# Mutating an antibody Fv against a DsrE/DsrF-like protein

The target is a DsrE/DsrF-like family protein from Succinivibrionaceae.

Target sequence (residues cited without a prefix): MILIVISSSPVIDNLYEQGIETALNLADAEIDVSVLIEGEFLNCVEANPQCTGAKKLGQCKLYEVSVYSQSKVDLPFVKAIDTANLQQQASKIVVF

Starting Fv (heavy chain H: and light chain L:, each numbered sequentially): VH: QVQLQQSGPELVRPGASVKMSCKASGYTFTIYTIHWVKQRPGQALEWIGMIKAKSGKTTLNQKFRGKATLNVDKSSNTAYMQLSSLTSEDSAVYYCARLILRYYYWGQGTTLTVSS VL: DIQMTQSPASLSASVGETVTITCRASENIDYLLTWYQQKQGKSPQLLVYNADDLKEGVPSRFSGSGSGTQFSLKINSLQPEDFGGYFCQHAIKYRWTFGGGTKLEVK

Co-folded model of the target and the binder:
């Protein structure tokens, strides 16, 4: 499983978009991929679930890519979990 | 620079079969899914199905089961669609397409005319 | 299956007018809606993705809006090149659904 970590602020640059695009490309190639949101990206999503970053994150549904977070957010497709086990299961971790 | 180049127009009689092609260039073909779409003159687009270029696995719209067969040839970076038991209802433009986020690539279309 | 209901099916307008085309989804699709322009005899051309993100190079007089089940494409100050076909699309990995289309004609 490849783990895409999205942590960059969605209001400063578009690095988070590149993370989403990478995850979608990997999923389309039939590669096992998951997304973890954290850091400034998670802060923005927690503060406003209607923000642009949360909207674009919803594109993971296009390819049924699982999205995880260490805390609950008001987005039904995001699962709150203990992220340590997720990171241990990854064969590669790419941070955006 | 990604291109989807489709085969030329076809004129066929009812009851026949036809095979049309969609050649991908500009990146590795085996990574991506190819979708097929039908459009009759003056009508809406209809999704036929898709094929995974790497595995060759397909999903068809139930309306097109028994009508359409999708295949890929990895060595030529080409997807194929065969339509069987042709009727006048099959006269349409057929597109191949691939869509990832903001990367939207459509072939130029293949016109099929089924005429007695 | 999700159904997309697009309206109007046809629309007459003059150069300089503002028009709005709508799509309704049969269930919540969040922001997963795309708008295309299709000129006669041509393949579809992307205008808007993710409901309100304008493709690079598309004139700013085009705008998309909506979420959930109700979506709109607005064209401000119509230009002669804007007449043609328009349709919406919802896409997921193994299923695409198209709206019925709108023919925009010069009055």
């Amino acid at each position: 499983m490849i783990l895409i970590v999205i942590s960059s602020s969605p209001v400063i640059d578009n690095l988070y978009e590149q993370g989403i695009e990478t995850a979608l490309n990997l999923a389309d190639a039939e590669i096992d991929v998951s997304v973890l949101i954290e850091g400034e990206f998670l802060n923005c999503v927690e503060a406003n679930p209607q923000c642009t970053g949360a909207k674009k994150l919803g594109q993971c549904k296009l390819y049924e890519v699982s999205v995880y977070s260490q805390s609950k957010v008001d987005l039904p497709f995001v699962k709150a979990i203990d992220t340590a086990n997720l990171q241990q299961q990854a064969s590669k971790i790419v941070v955006f | 620079q990604v291109q989807l180049q489709q085969s030329g127009p076809e004129l066929v009689r009812p009851g026949a079969s036809v095979k049309m092609s969609c050649k991908a260039s500009g990146y590795t073909f085996t990574i991506y899914t190819i979708h097929w779409v039908k459009q009759r003159p003056g009508q809406a687009l209809e999704w036929i199905g898709m094929i995974k270029a790497k595995s060759g696995k397909t999903t068809l719209n139930q309306k097109f089961r028994g009508k359409a067969t999708l295949n890929v040839d990895k060595s030529s970076n080409t997807a194929y669609m065969q339509l069987s038991s042709l009727t006048s209802e099959d006269s349409a433009v057929y597109y191949c397409a691939r869509l990832i986020l903001r990367y939207y690539y459509w072939g130029q279309g293949t016109t099929l005319t089924v005429s007695s | 299956d999700i159904q997309m209901t697009q309206s109007p099916a046809s629309l007459s307008a003059s150069v300089g007018e503002t028009v709005t085309i709508t799509c309704r989804a049969s269930e919540n699709i969040d922001y997963l809606l795309t708008w295309y322009q299709q000129k006669q005899g041509k393949s579809p051309q992307l205008l808007v993705y993710n409901a309100d993100d304008l493709k690079e190079g598309v004139p700013s007089r085009f705008s998309g809006s909506g979420s959930g089940t109700q979506f709109s494409l607005k064209i401000n100050s119509l230009q002669p090149e804007d007449f043609g076909g328009y349709f919406c699309q919802h896409a997921i990995k193994y299923r695409w659904t198209f709206g019925g289309g709108t023919k925009l004609e010069v009055k």

All structures here, and all judgments of whether a mutation strengthens, weakens or preserves binding, are computed rather than measured.

Mutant 1. Under L:A91F, predicted affinity for the target holds steady. The CDR-L3 alanine only grazes target L62, whereas phenylalanine rests against both L62 and Y63. Neighboring contacts also change: L:Y94, for example, gains a backbone hydrogen bond with L62 but leaves E64. The added packing brings no net benefit, and the starting design remains the current lead.

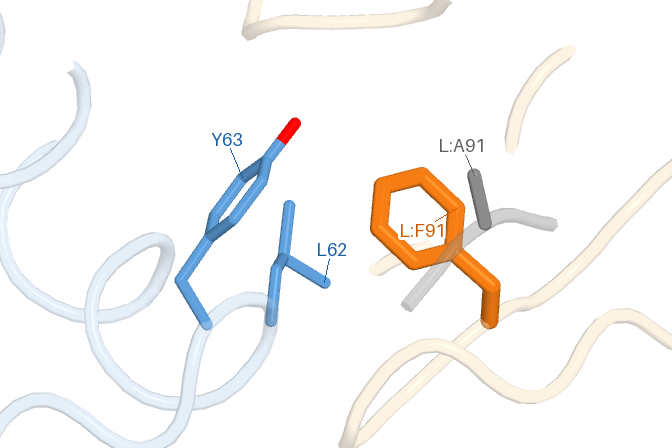
L:A91F beside target L62 and Y63, with the old side chain in gray, the new one in orange and target residues in blue. The close-ups each come from a single predicted structure, whose polar contacts are dashed; the text goes by what most predictions agree on, which may be fewer bonds.

Mutant 2. With L:I92L installed, the Fv is predicted to be an equivalent binder. Either isomer at this CDR-L3 position makes only glancing contact with K61 and L62. H:T33 loses its hydrogen bonding to D28 at no apparent cost, and the lead is unchanged.

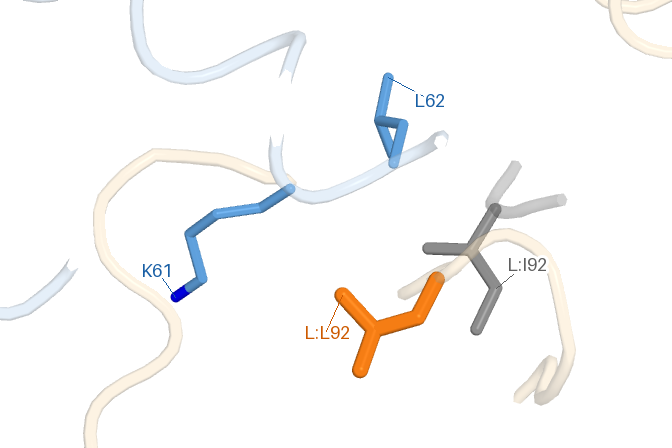
L:I92L beside target K61 and L62.

Mutant 3. The modelled complex with the L:N50K variant holds together far less tightly than that of the current lead. The CDR-L2 asparagine lies just within reach of K55, K56 and Q59. With lysine there, no reliable binding pose emerges, so repulsion from the target's lysines is a plausible cause but only an inference. The mutation is dropped.

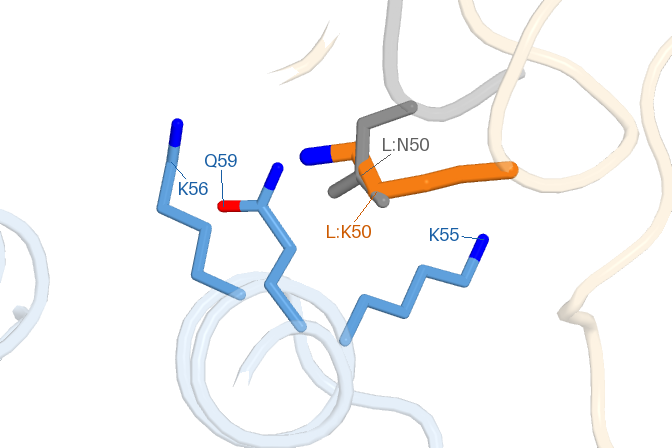
L:N50K with target K55, K56 and Q59.

Mutant 4. L:D52Y is expected to leave the Fv binding just as tightly. This CDR-L2 position trades a salt bridge with K55 for packing against the same lysine. Among other shifts, L:K93 forms a salt bridge with E64 while L:Y94 loses contact with it. Gains and losses seem to cancel, and the lead keeps its aspartate.

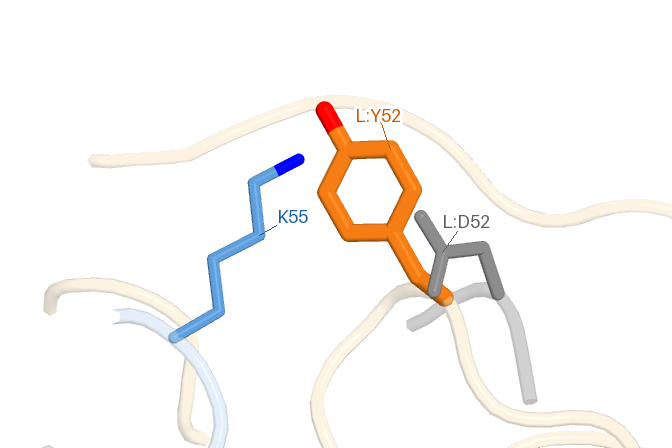
L:D52Y next to target K55.

Mutant 5. If the Fv takes on L:K93Y, its engagement with the target is predicted to be preserved. The CDR-L3 lysine leans on Y63 and shares a backbone hydrogen bond with L62. Tyrosine lies against E64 instead, and H:L101 picks up L24. This apparently even exchange is not carried forward.

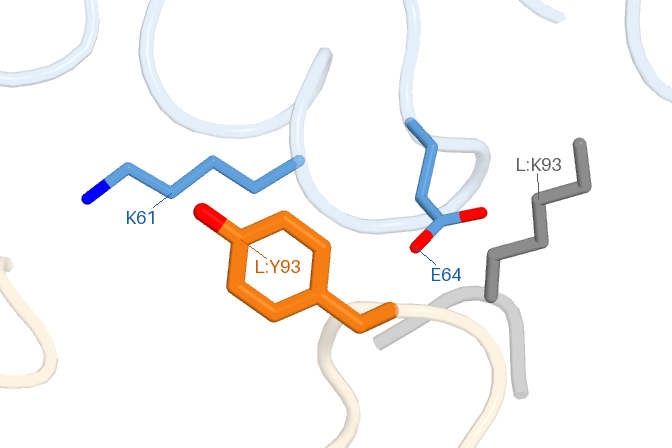
L:K93Y near target K61 and E64, with the old binder overlaid on the new pose.

Mutant 6. The L:N50G form grips the target just as tightly in the model. Glycine gives up the asparagine's faint contacts with K55, K56 and Q59, and H:T33 again lets go of D28. Since this side chain can be removed, the trouble with lysine probably came from added charge or bulk. The lead stays as it is.

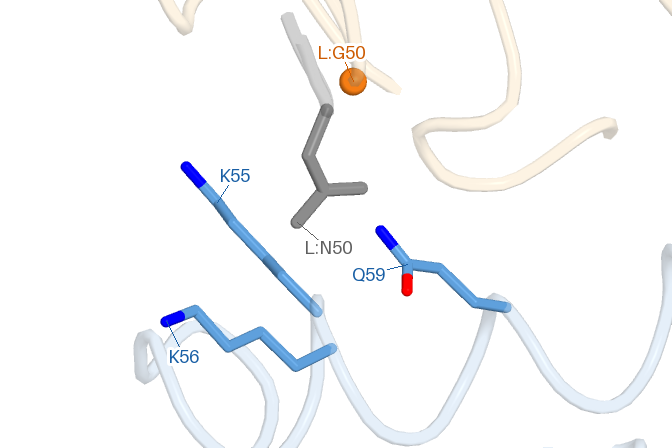
L:N50G with target K55, K56 and Q59.

Mutant 7. Under H:R102Y, computed affinity goes up. The CDR-H3 arginine forms salt bridges with E17 and E21, while tyrosine settles against E21, L24 and Q59. The gain comes despite lost hydrogen bonds from H:T33 to D28 and from H:L99 to Y63. Salt bridges must repay the cost of stripping water from their charges, so an aromatic ring may suit this helical surface better. This mutant becomes the current lead.

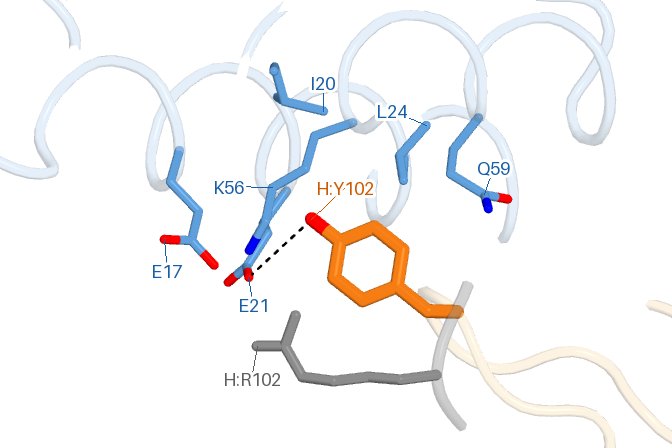
H:R102Y among target E17, I20, E21, L24, K56 and Q59, with the old binder overlaid on the new pose.

Mutant 8. With H:L101P installed, the Fv is expected to be an inferior binder. The CDR-H3 leucine contacts E21 and makes a backbone hydrogen bond to Y63. Proline touches E21 and L24, but that bond disappears. Its lack of an amide hydrogen, or its rigid ring, could explain the decline. Leucine stays.

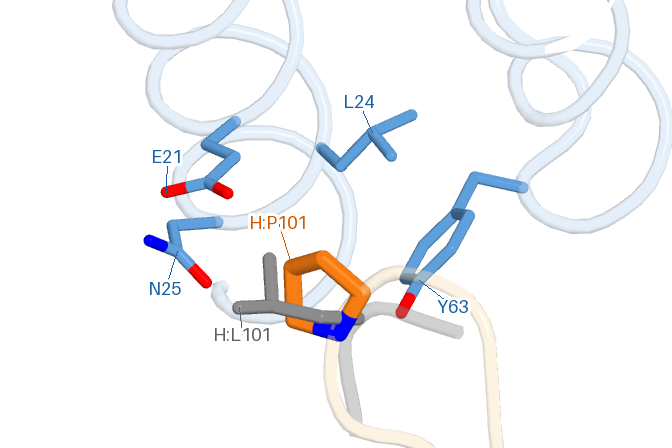
H:L101P with target E21, L24, N25 and Y63.

Mutant 9. The complex with the L:I92L variant, now built on the lead carrying H:R102Y, is predicted to be less tight. Isoleucine skims K61 and L62, leucine skims only L62, and H:Y102 gains contact with K56. These small differences do not explain the result, but a mutation that is neutral in one background can evidently be costly in another. It is discarded.

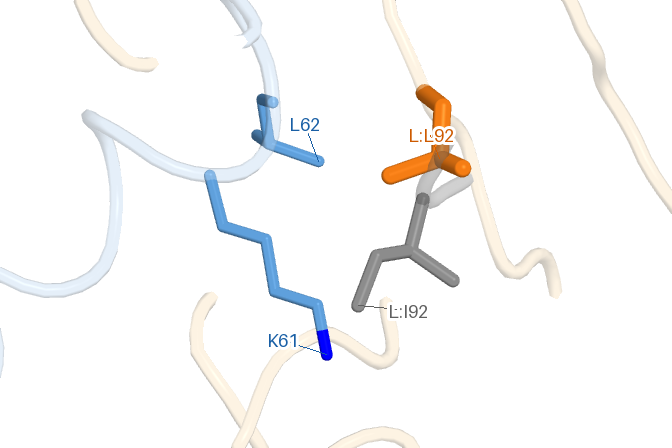
L:I92L alongside target K61 and L62.

Mutant 10. H:A53N + L:L32T is expected to leave the Fv binding less tightly. In CDR-H2, asparagine stays as marginal to E30 as alanine was. In CDR-L1, threonine still meets K61 and L62 but offers less hydrophobic surface than leucine. That may be the cost, although the pair does not isolate either mutation. Neither is kept.

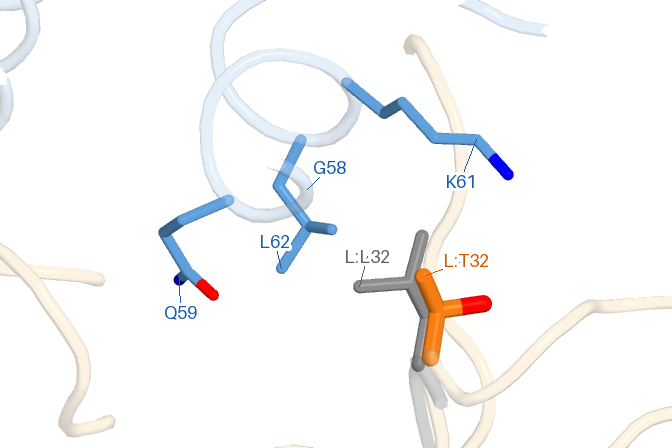
L:L32T with target G58, Q59, K61 and L62.

Mutant 11. If the Fv takes on L:L32N, its modelled engagement is impaired. Asparagine retains the leucine's contact with L62 but loses K61. The pose shifts, breaking backbone hydrogen bonds from H:K54 to E30 and from H:L101 to Y63. Together with the previous mutant, this suggests that L62 and the aliphatic stem of K61 prefer a nonpolar partner. The lead retains leucine.

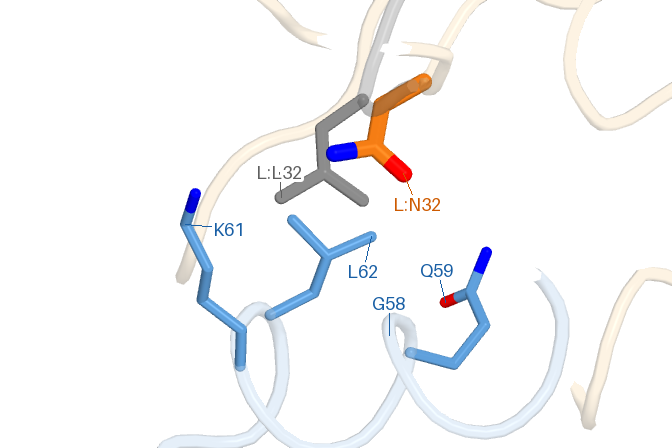
L:L32N with target G58, Q59, K61 and L62.

Mutant 12. The H:A53R form is predicted to grip the target more tightly. Like alanine, arginine at this CDR-H2 position hardly reaches E30, so direct contacts do not account for the gain. Longer-range attraction to the acidic patch around D28 and E30 is one possibility, which the neutral asparagine tried earlier could not offer. H:A53R joins H:R102Y in the current lead.

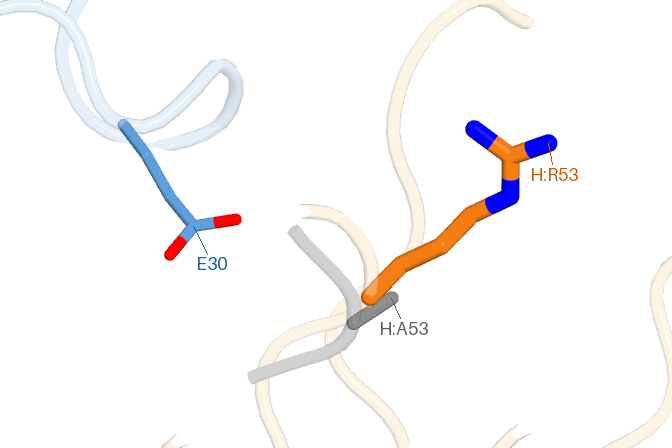
H:A53R near target E30.

Mutant 13. Under H:Y104F, computed affinity holds steady. With or without its hydroxyl, this CDR-H3 ring only brushes L62. H:L101 and H:Y102 add contacts while L:N50 loses its hold on K55 and Q59. The hydroxyl appears dispensable, but removing it gains nothing, so the lead is unchanged.

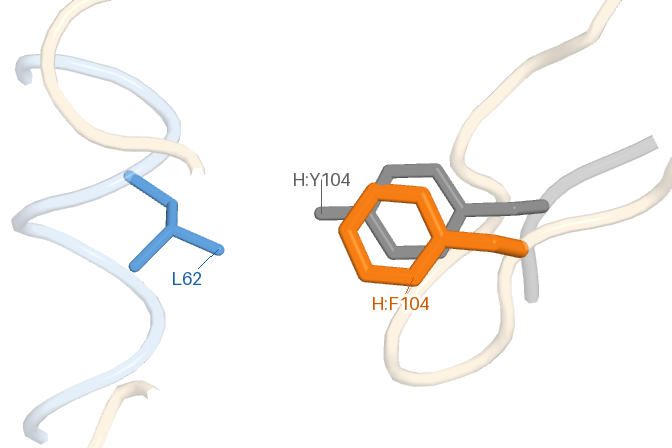
H:Y104F near target L62.

Mutant 14. With H:K54R + L:K93I installed, the Fv is predicted to be a superior binder. In CDR-H2, arginine reproduces the lysine's packing and backbone hydrogen bond with E30. In CDR-L3, the lysine had been touching E64 and pairing its backbone with K61. Isoleucine pairs with the backbone of L62 and nestles against L62, Y63 and E64.

CDR-H3 adjusts as well: H:I100 gains packing with L24, N25 and Y63, while H:L99 loses packing with L62 and Y63, and H:L101 loses its bond to Y63. Better nonpolar fit is a reasonable explanation, but neither mutation can be credited alone. Both enter the current lead.

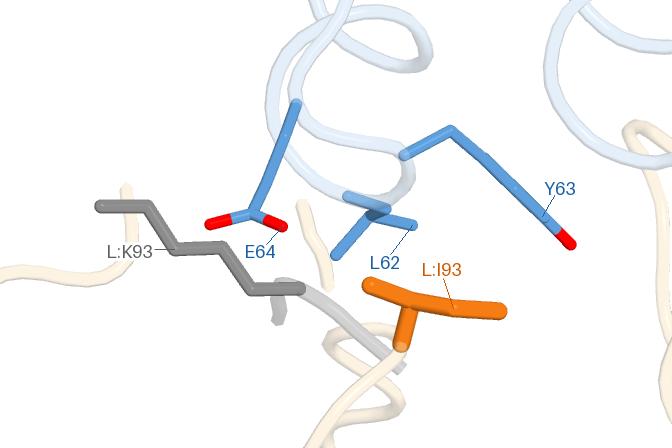
L:K93I with target L62, Y63 and E64, with the old binder overlaid on the new pose.

Mutant 15. The modelled complex with the H:S55V + L:Y31K variant is much weaker than that of the current lead. Valine in CDR-H2 forfeits the serine's hydrogen bonds to E30, and neighboring H:R54 loses its backbone bond there too. In CDR-L1, lysine still contacts K55, as tyrosine did, but now brings like charges together. Either change could be responsible, and both are rejected.

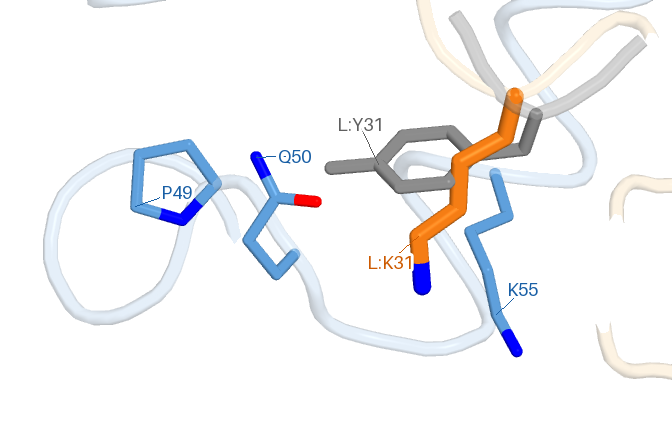
L:Y31K with target P49, Q50 and K55.

Mutant 16. H:T33N + H:R54A is expected to leave the Fv binding far less tightly. Asparagine in CDR-H1 keeps the threonine's hydrogen bond to D28 and adds further contact with it. Alanine in CDR-H2 preserves the arginine's contacts with E30, while L:I93 loses packing against L62. The contacts hardly explain so large a drop. Removing a positive charge near an acidic patch may matter, but the two effects cannot be separated. The lead stands.

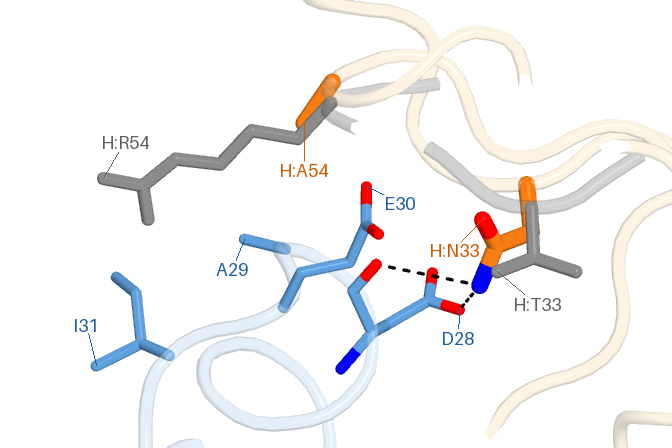
H:T33N + H:R54A with target D28, A29, E30 and I31.

Mutant 17. If the Fv takes on L:Y94L, its engagement is predicted to be impaired. Both side chains at this CDR-L3 position rest on E64, and the contact changes lie in CDR-H3. H:I100 comes away from L24, N25 and Y63, although H:L99 and H:Y102 make new contacts. The aromatic ring may indirectly support the heavy-chain loop's fit, and tyrosine is retained.

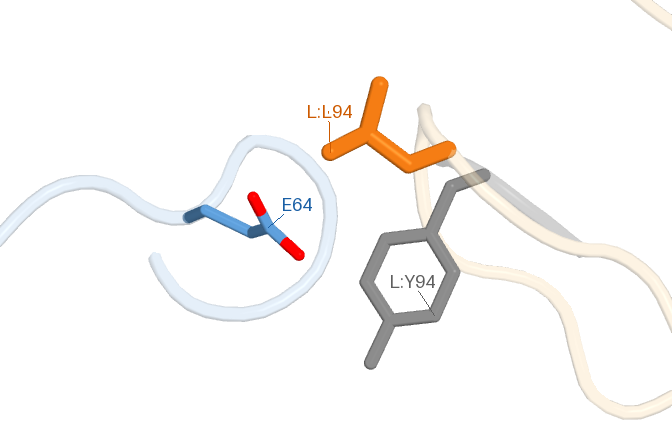
L:Y94L next to target E64.

Mutant 18. The H:Y32L + H:L99Y form grips the target less tightly in the model. Leucine in CDR-H1 covers D28 and A29, as tyrosine did. In CDR-H3, the new tyrosine replaces a backbone hydrogen bond to Y63 with packing against L24, L62 and Y63 and a hydrogen bond to Q59. Meanwhile H:I100 loses L24, N25 and Y63, so the larger ring may displace a useful neighbor, though H:Y32L could also contribute. Neither mutation is adopted.

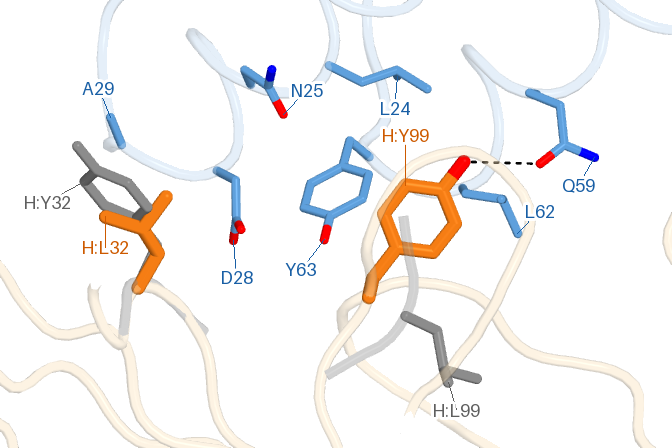
H:Y32L + H:L99Y with target L24, N25, D28, A29, Q59, L62 and Y63.

The best design overall is mutant 14, which carries H:A53R + H:K54R + H:R102Y + L:K93I. It is predicted to bind far better than the starting Fv, and its interface is modelled with confidence.

Final sequence: VH: QVQLQQSGPELVRPGASVKMSCKASGYTFTIYTIHWVKQRPGQALEWIGMIKRRSGKTTLNQKFRGKATLNVDKSSNTAYMQLSSLTSEDSAVYYCARLILYYYYWGQGTTLTVSS VL: DIQMTQSPASLSASVGETVTITCRASENIDYLLTWYQQKQGKSPQLLVYNADDLKEGVPSRFSGSGSGTQFSLKINSLQPEDFGGYFCQHAIIYRWTFGGGTKLEVK

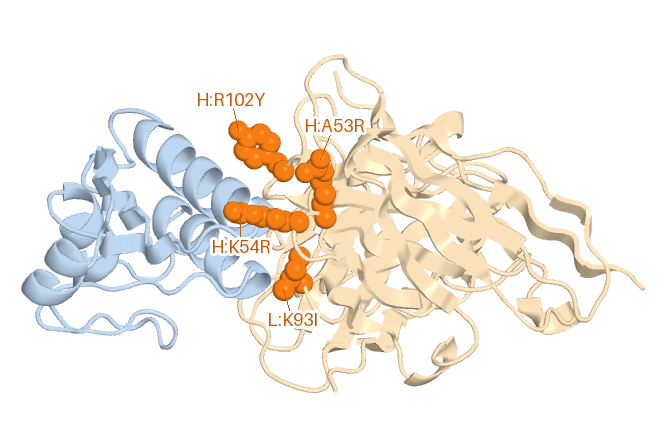
The whole final complex, with the target in pale blue, the binder in pale orange and side chains that differ from the start as orange spheres.

At the target's acidic D28 and E30, the predictions favor hydrogen-bond donors and positive charge. H:T33 and H:R98 hold D28, H:R54 and H:S55 hold E30, and arginine is preferred to alanine at nearby H:53. Across the helical surface from E17 to N25, and on to Q59 and Y63, they favor aliphatic and aromatic side chains from H:I100 through H:Y103, including tyrosine over arginine at H:102.

Around K61 to E64, the favored light-chain partners are nonpolar L:L32, L:I92 and L:I93, the last tested only together with H:K54R, plus aromatic L:Y94. L:D30 and L:D52 pair with K61 and K55, although tyrosine serves equally at L:52 in the starting design.

The predictions argue against placing lysine near K55 and K56, small polar residues at L:32 or proline at H:101. Less directly, they also discourage changes that break the hydrogen bonds to E30 or pull H:I100 off the target, even when new contacts appear elsewhere.